Mutating a minibinder against a bacterial Rrf2 family transcriptional regulator

The target, an Rrf2 family regulator: MLRISDAASIGMHAMIYMAAWPGRLLATAEVAEALHVSEAHLSKVLQRLHRVGLVEAVRGPKGGFRLTVAPEECTLLRVFESIEGPLVESTCLLGLPKCDASDCCFGGVLAQVNRIVHEHLASTRLSDVSRIFGRVTGEKR

The starting minibinder, 73 residues: GKFFPADFKGMTLEELIEYFKDEIKDLEEMLKEAKKNGASKGAQKHLQLALDIAKSAYDKLEEAYKILKIANN

Modelled complex:
Amino acid sequence: MLRISDAASIGMHAMIYMAAWPGRLLATAEVAEALHVSEAHLSKVLQRLHRVGLVEAVRGPKGGFRLTVAPEECTLLRVFESIEGPLVESTCLLGLPKCDASDCCFGGVLAQVNRIVHEHLASTRLSDVSRIFGRVTGEKR
Amino acid sequence: GKFFPADFKGMTLEELIEYFKDEIKDLEEMLKEAKKNGASKGAQKHLQLALDIAKSAYDKLEEAYKILKIANN
């Protein structure tokens, strides 16, 4: 089933948070506290983002993670797909081997929802959302 | 509401979330009533499929909305 998992949600929130301070090395504990997620779960997601090249990791007691991408050049869709794979509308979302028109009988509702979500994620850059963190803190970006 | 209007064009994420929230409630009531009244297996399966679809749509929309609205506190 094509859903936004906890891992994808955490990954997108982490990238958005880090995009508010591009170039800064952020400790995993700091990000976990800001996002209200377990440090262990966040660490796994950050390692995944590191593997796909969206963040870099720095080892050691003053280590952490930072973005490798410009926030204005990275969409939420890119982050989602790096974790979950392609967000597509073309398959039967009920998992049937042959789609016996069950979703088609309902007017293609899941395909329409996937298209709408895809459009929103593809048109939203990290910089578009991270401005809100800067505005809340009173800092300009 | 109607089962899944054919065109969601122009609706916001908030409007879609509310639409599917209401559809889930209606479908749960209809399925409960269908089981109570001994509706055919086909009728119950149809309602269950509609309910599963509505829940999947709601979950996806809700998660996308949360990500896009994280600065709303």
């Amino acid at each position: 089933m094509l859903r936004i998992s906890d891992a994808a949600s955490i990954g997108m929130h982490a990238m958005i948070y880090m995009a508010a301070w591009p170039g800064r090395l952020l400790a995993t504990a700091e990000v976990a506290e800001a996002l209200h997620v377990s440090e262990a779960h966040l660490s796994k997601v950050l390692q995944r983002l590191h593997r796909v090249g969206l963040v870099e990791a720095v080892r050691g007691p003053k280590g952490g993670f930072r973005l490798t991408v410009a926030p204005e050049e990275c969409t939420l869709l890119r982050v989602f797909e790096s974790i979950e794979g392609p967000l597509v509308e073309s398959t039967c979302l009920l998992g049937l081997p042959k789609c016996d028109a069950s979703d088609c009988c309902f007017g293609g509702v899941l395909a329409q929802v996937n298209r709408i979500v895809h459009e929103h994620l593809a048109s939203t850059r990290l910089s578009d959302v991270s401005r809100i963190f800067g505005r809340v803190t009173g800092e300009k970006r | 509401g109607k089962f899944f209007p054919a065109d969601f064009k122009g609706m916001t994420l908030e409007e879609l979330i509310e639409y599917f929230k209401d559809e889930i409630k209606d479908l749960e009531e209809m399925l409960k009533e269908a089981k109570k009244n001994g509706a055919s297996k086909g009728a119950q399966k149809h309602l269950q499929l509609a309910l599963d679809i509505a829940k999947s749509a709601y979950d996806k929309l809700e998660e996308a909305y949360k990500i896009l609205k994280i600065a709303n506190n």

The site is mostly helical and hydrophobic. One stretch of the target presents F106, V109, L110, V113, I116, V117 and L121, interspersed with the polar Q112, N114 and H120. Alongside lie its N-terminal loop, M1 to I4, and the helical residues S9, M12, H13, I16, V129, I132 and F133. The binder has two main helices and starts without a reliable placement on the target. All structures and outcomes here are computed predictions, and none has been measured.

1. A50W/D59W/K60S gives a poorer predicted binder than the start. It puts two bulky tryptophans on the binder's second helix and trims a lysine to serine. Neither design docks convincingly, so there are no contacts to explain the difference, and the starting sequence stays.

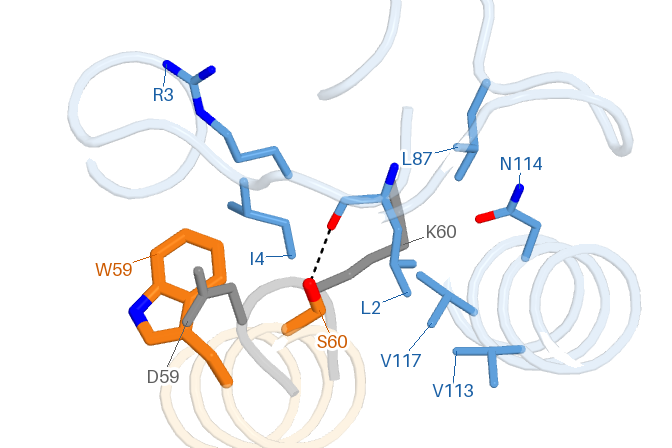
Binder K60S and D59W near target L2, I4, V113 and V117, with old side chains gray, new ones orange and target residues blue. In every panel, a dashed line is a polar contact in that particular model; only those that persist from model to model count as bonds in the text.

2. L49Q/S56Q/I70F is a predicted gain and becomes the best design so far. The binder now takes a defined position, with Q49 on its second helix against target F106 and Q56 against target L110, while F70 finds no steady partner. Glutamine reaches farther than serine and can pack through its methylenes, which may help at 56, but the three mutations share the credit.

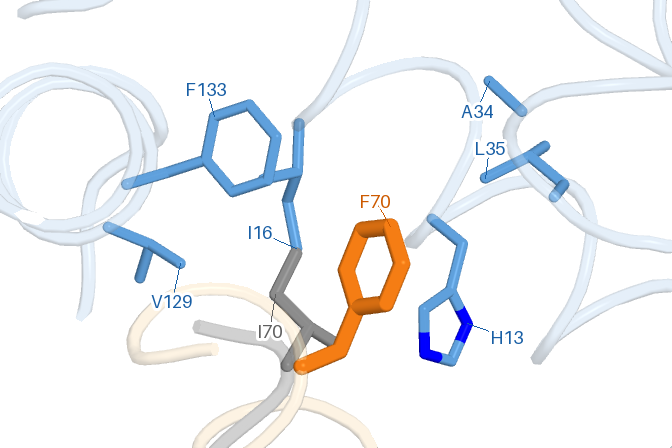
Binder I70F with target H13, I16, V129 and F133.

3. With Q49N/I67K, predicted affinity is much lower. Binder Q49 had rested on target F106, and binder I67 on target M12 and H13, but the mutant has no dependable placement. A shorter reach at 49 or a charge in the packed position 67 could be responsible. Neither mutation is kept.

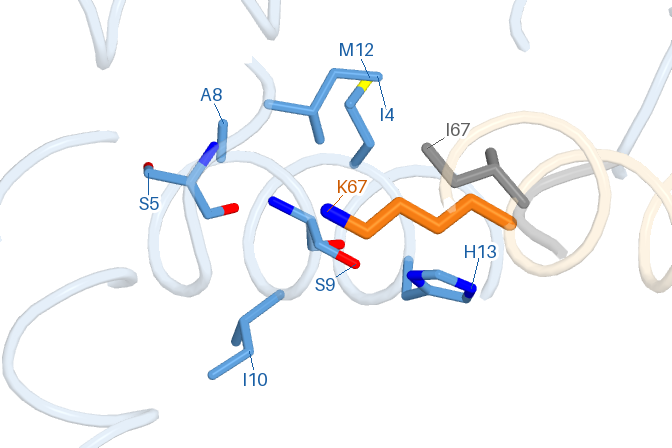
Binder I67K with target I4, S9, M12 and H13.

4. K9W alone is a large predicted loss and is dropped. This binder loop lysine has no consistent contact with the target, yet the docking becomes uncertain once tryptophan replaces it. The contacts do not explain why.

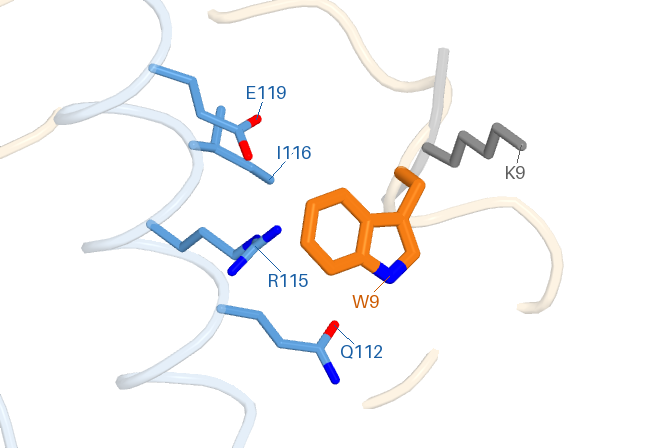
Binder K9W with target Q112, R115, I116 and E119.

5. I53A makes the modelled interface deteriorate sharply. From the binder's second helix, I53 lies against target F106 and L110, and the alanine mutant loses its defined position. A methyl group probably cannot fill the space between those large hydrophobic side chains, so isoleucine stays.

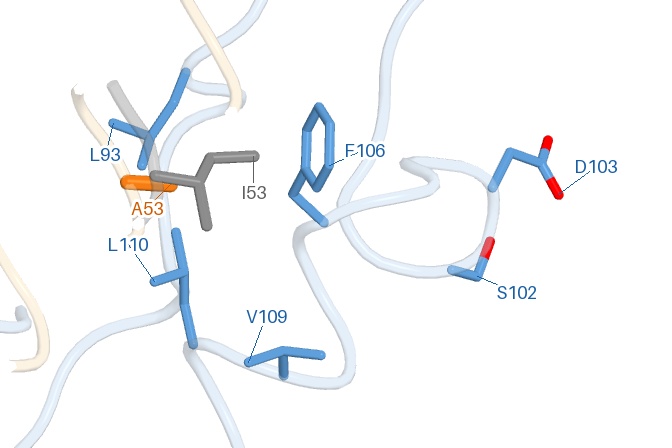
Binder I53A with target F106, V109 and L110.

6. F20R/I53L/A71E yields a far poorer predicted binder and is set aside. All three binder positions had hydrophobic partners on the target: F20, on the first helix, met V109 and V113, I53 met F106 and L110, and A71 met V129. No clear binding mode remains. Placing charges against valines is a likely cause, though leucine's different branching may also matter.

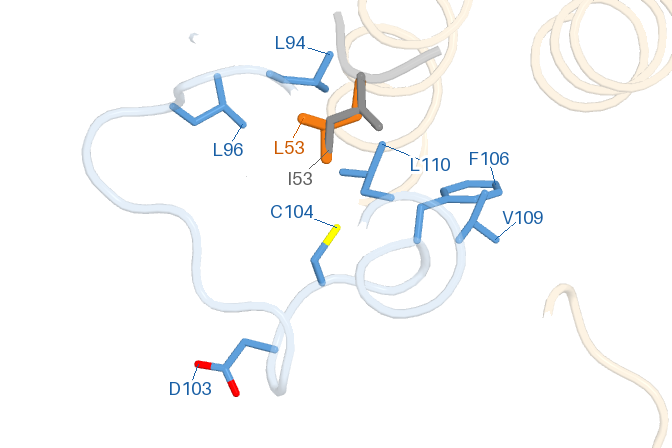
Binder I53L with target L94, F106, V109 and L110.

7. I67L lowers predicted affinity, and the binder keeps its isoleucine. I67 fits against target M12 and H13, whereas the leucine mutant cannot be placed reliably. The two side chains match in size and are similarly hydrophobic, which suggests that this spot is sensitive to shape.

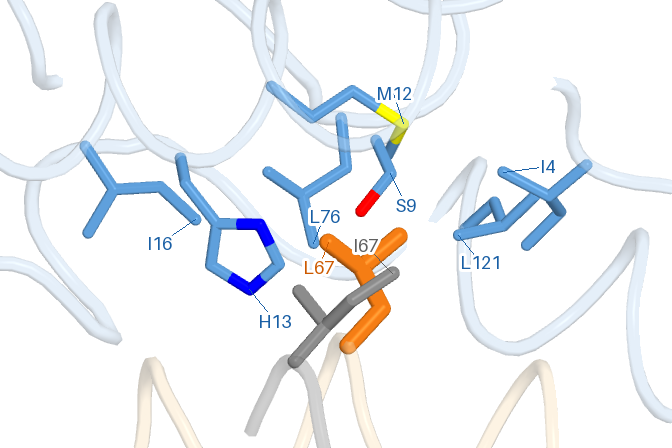
Binder I67L with target I4, S9, M12 and H13.

8. F4Y/D7S/N73H leaves predicted affinity about the same. In the binder's loops, Y4 keeps the contact with target V109 and adds target F106, S7 grazes target Q112 as the aspartate did, and H73 just reaches target I132. Binder I53 also picks up target V109. These additions bring no net benefit, and the mutations are not carried forward.

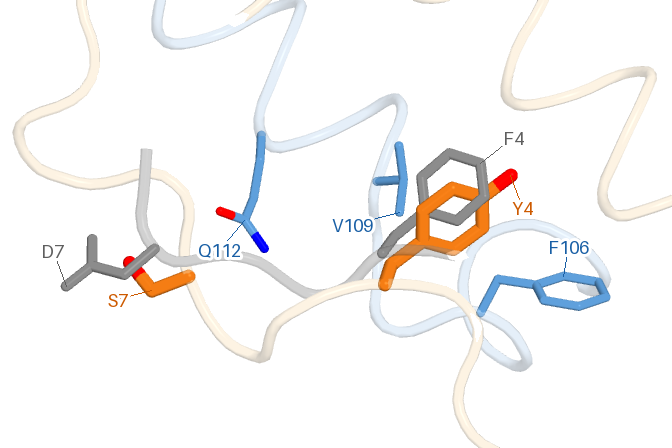
Binder F4Y and D7S with target F106, V109 and Q112.

9. A57N brings a steep predicted loss. Binder A57, in the middle of the second helix, sits directly on target V113, and with asparagine the complex is no longer well defined. A larger, polar amide probably finds neither room nor a hydrogen-bond partner against the valine. Alanine is retained.

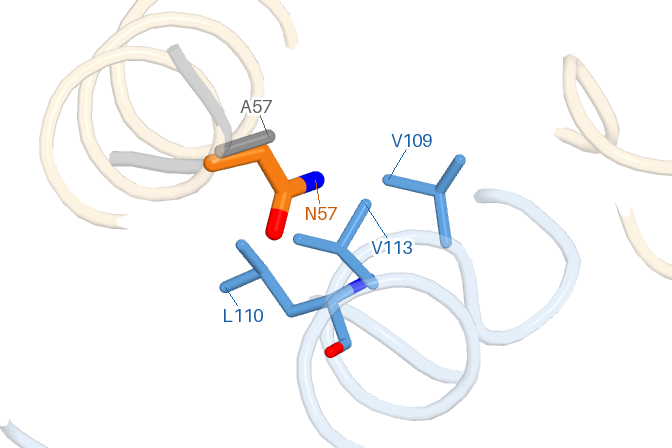
Binder A57N with target V109, L110 and V113.

10. For F4M/L16Y/Q49K, predicted affinity falls a long way, and the mutant is discarded. Binder F4 had covered target V109, L16 target I116, and Q49 target F106, but none of the replacements can be placed with confidence. The lost ring at 4, added bulk at 16 and new charge at 49 are all plausible causes.

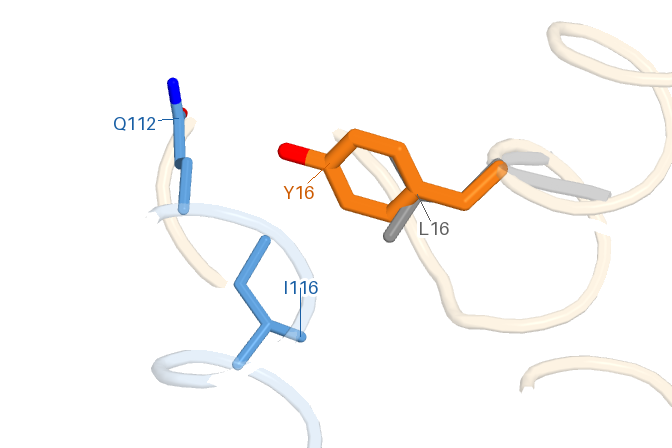
Binder L16Y with target Q112 and I116.

11. L13Q/L16S/A57G is a much poorer predicted binder and goes no further. It removes the first-helix leucines that meet target H120 and I116, along with the methyl group on target V113, and the docking becomes unreliable. Loss of hydrophobic packing is the simplest reading, and glycine may also loosen the second helix.

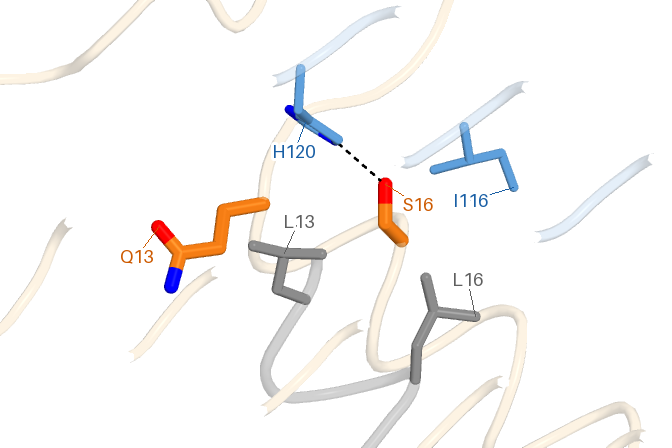
Binder L13Q and L16S with target I116 and H120.

12. With F8M/K60A/A64N the modelled interface deteriorates, so the best design so far is unchanged. Binder F8 had touched target V109 and Q112, with a backbone hydrogen bond to the latter. Binder K60 lay along target L2 and N114, and A64 against target V117. The mutant has no settled position, perhaps because alanine leaves a gap at 60 or asparagine crowds the valine.

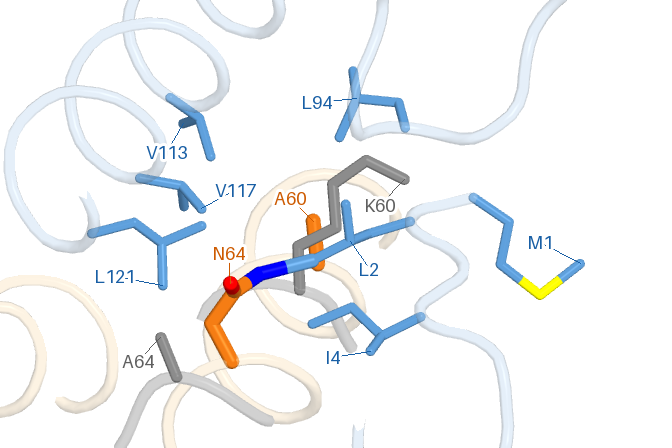
Binder K60A and A64N with target L2, N114 and V117.

13. K60F raises predicted affinity greatly and joins the best design so far. Where the lysine met target L2 and N114, the phenylalanine packs against target L2, R3, I4 and V117. Its uncharged ring appears to bridge the target's N-terminal loop and the helix beside it. The neighbouring packing grows too: binder I67 gains target I4 and S9, and binder F70 gains target I16.

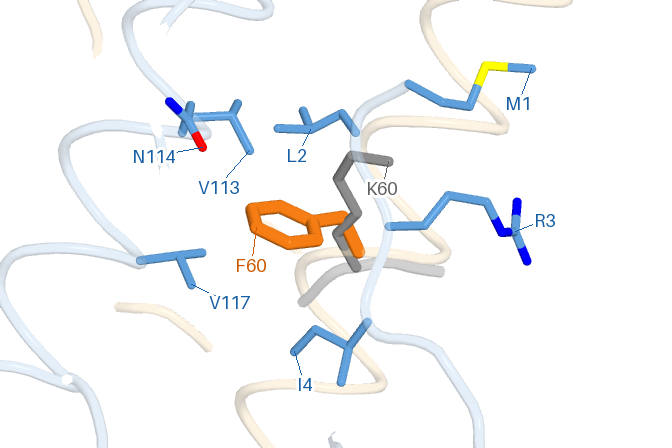
Binder K60F with target L2, R3, I4 and V117.

14. F8Q/A71Y is a heavy predicted loss and is not kept. Binder Q8 gives up the packing on target V109 and Q112 and the backbone hydrogen bond to Q112, while Y71 extends beyond target V129 to I16 and F133. The binder shifts: its Y19 gains target V109 and its F20 target F106 and L110, but its F3 and F4 leave F106 and its A6 loses a hydrogen bond to Q112. The new contacts apparently cannot make up for the displaced loop, and either mutation could drive the shift.

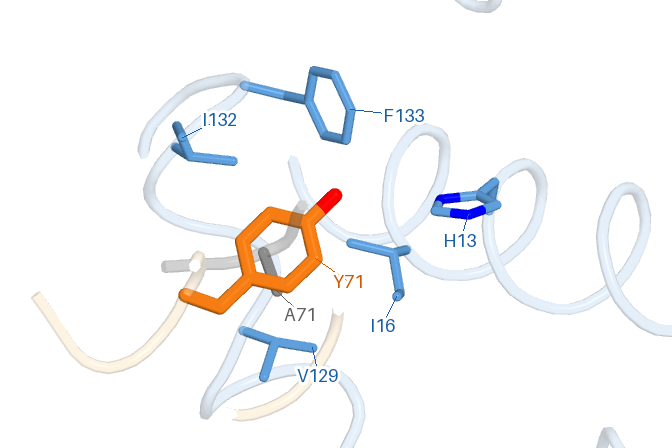
Binder A71Y with target I16, V129 and F133.

15. F8L/N73Q improves the modelled interface, and both mutations are carried forward. Binder L8 no longer reaches target V109 but keeps the packing and backbone hydrogen bond with target Q112. At the binder's C terminus, Q73 settles against target I132, which asparagine only brushed. The extra methylene may supply the reach, although neither mutation is tested alone.

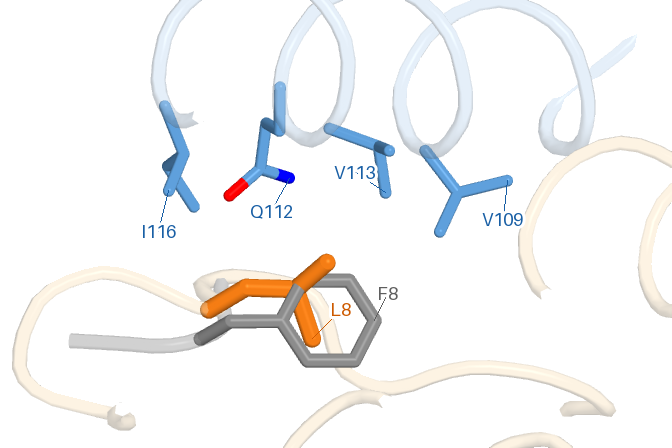
Binder F8L with target V109, Q112, V113 and I116.

16. A6K makes no appreciable difference to predicted affinity and is left out. The binder's loop loses the backbone hydrogen bond from position 6 to target Q112, while its K2 and F3 form backbone hydrogen bonds with target C105, which F3 also packs against. Binder H46 comes off target F106. The gains and losses seem to cancel.

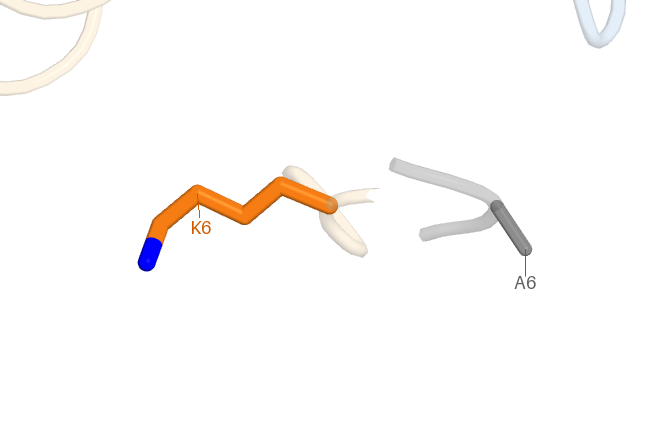
Binder A6K, with no target residue near enough to be drawn.

17. P5K/A6K is about level in predicted affinity with the best design so far, which stays. Binder K5 loses proline's glancing contact with target Q112, K6 here keeps the backbone hydrogen bond to it, and binder H46 again leaves target F106. That bond uses the main chain, which may be why lysine can still make it.

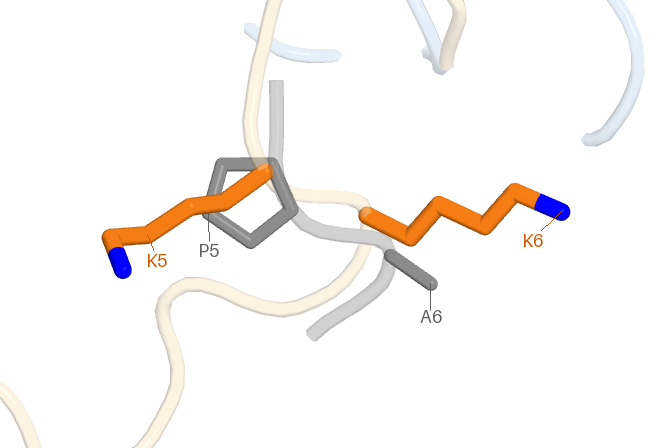
Binder P5K and A6K, with no target residue near enough to be drawn.

The best design overall is mutant 15, which carries F8L/L49Q/S56Q/K60F/I70F/N73Q relative to the start. It is a far better predicted binder than the starting design, and its interface is modelled with confidence.

Its sequence: GKFFPADLKGMTLEELIEYFKDEIKDLEEMLKEAKKNGASKGAQKHLQQALDIAKQAYDFLEEAYKILKFANQ

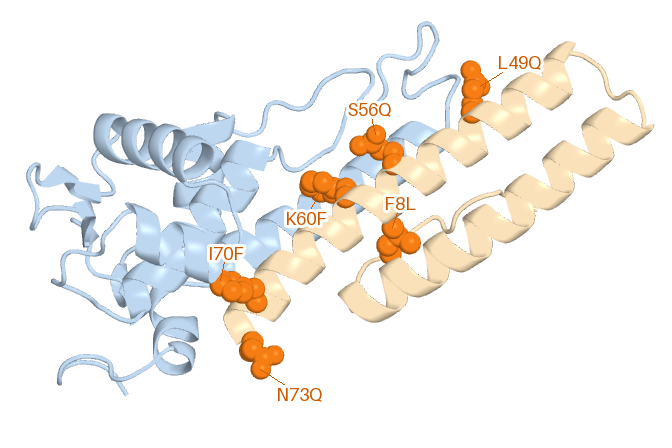
The whole final complex, with the target pale blue, the binder pale orange and side chains that differ from the start as orange spheres.

Against this target, the predictions favor a long, closely fitted hydrophobic face on the binder's second helix. The clearest preference is for phenylalanine at 60, spanning target L2, R3, I4, V113 and V117. Isoleucine suits 53, against target L94, F106 and L110, and also 67, against target I4, S9, M12 and H13, where even leucine is a predicted loss. Small, nonpolar alanine is favored at 57, and probably at 64 and 71, though those two change only in combination with other mutations.

Around this core, binder L13, L16 and F20 cover target H120, I116, V109 and V113, binder F3 and F4 meet target F106, and binder F70 lies on target H13, I16 and F133. Polar groups fit where they have partners: binder Q56 and E63 hydrogen-bond to the backbone of target L2 and I4, and the binder's backbone at 6 and 8 bonds to target Q112. Binder positions 5 to 7 tolerate the substitutions tried.

The predictions argue against shrinking the binder's hydrophobic anchors, putting charged or polar side chains against the target's valines, and placing tryptophan at binder position 9. Added contacts alone do not ensure a predicted gain, particularly when existing ones are lost in exchange.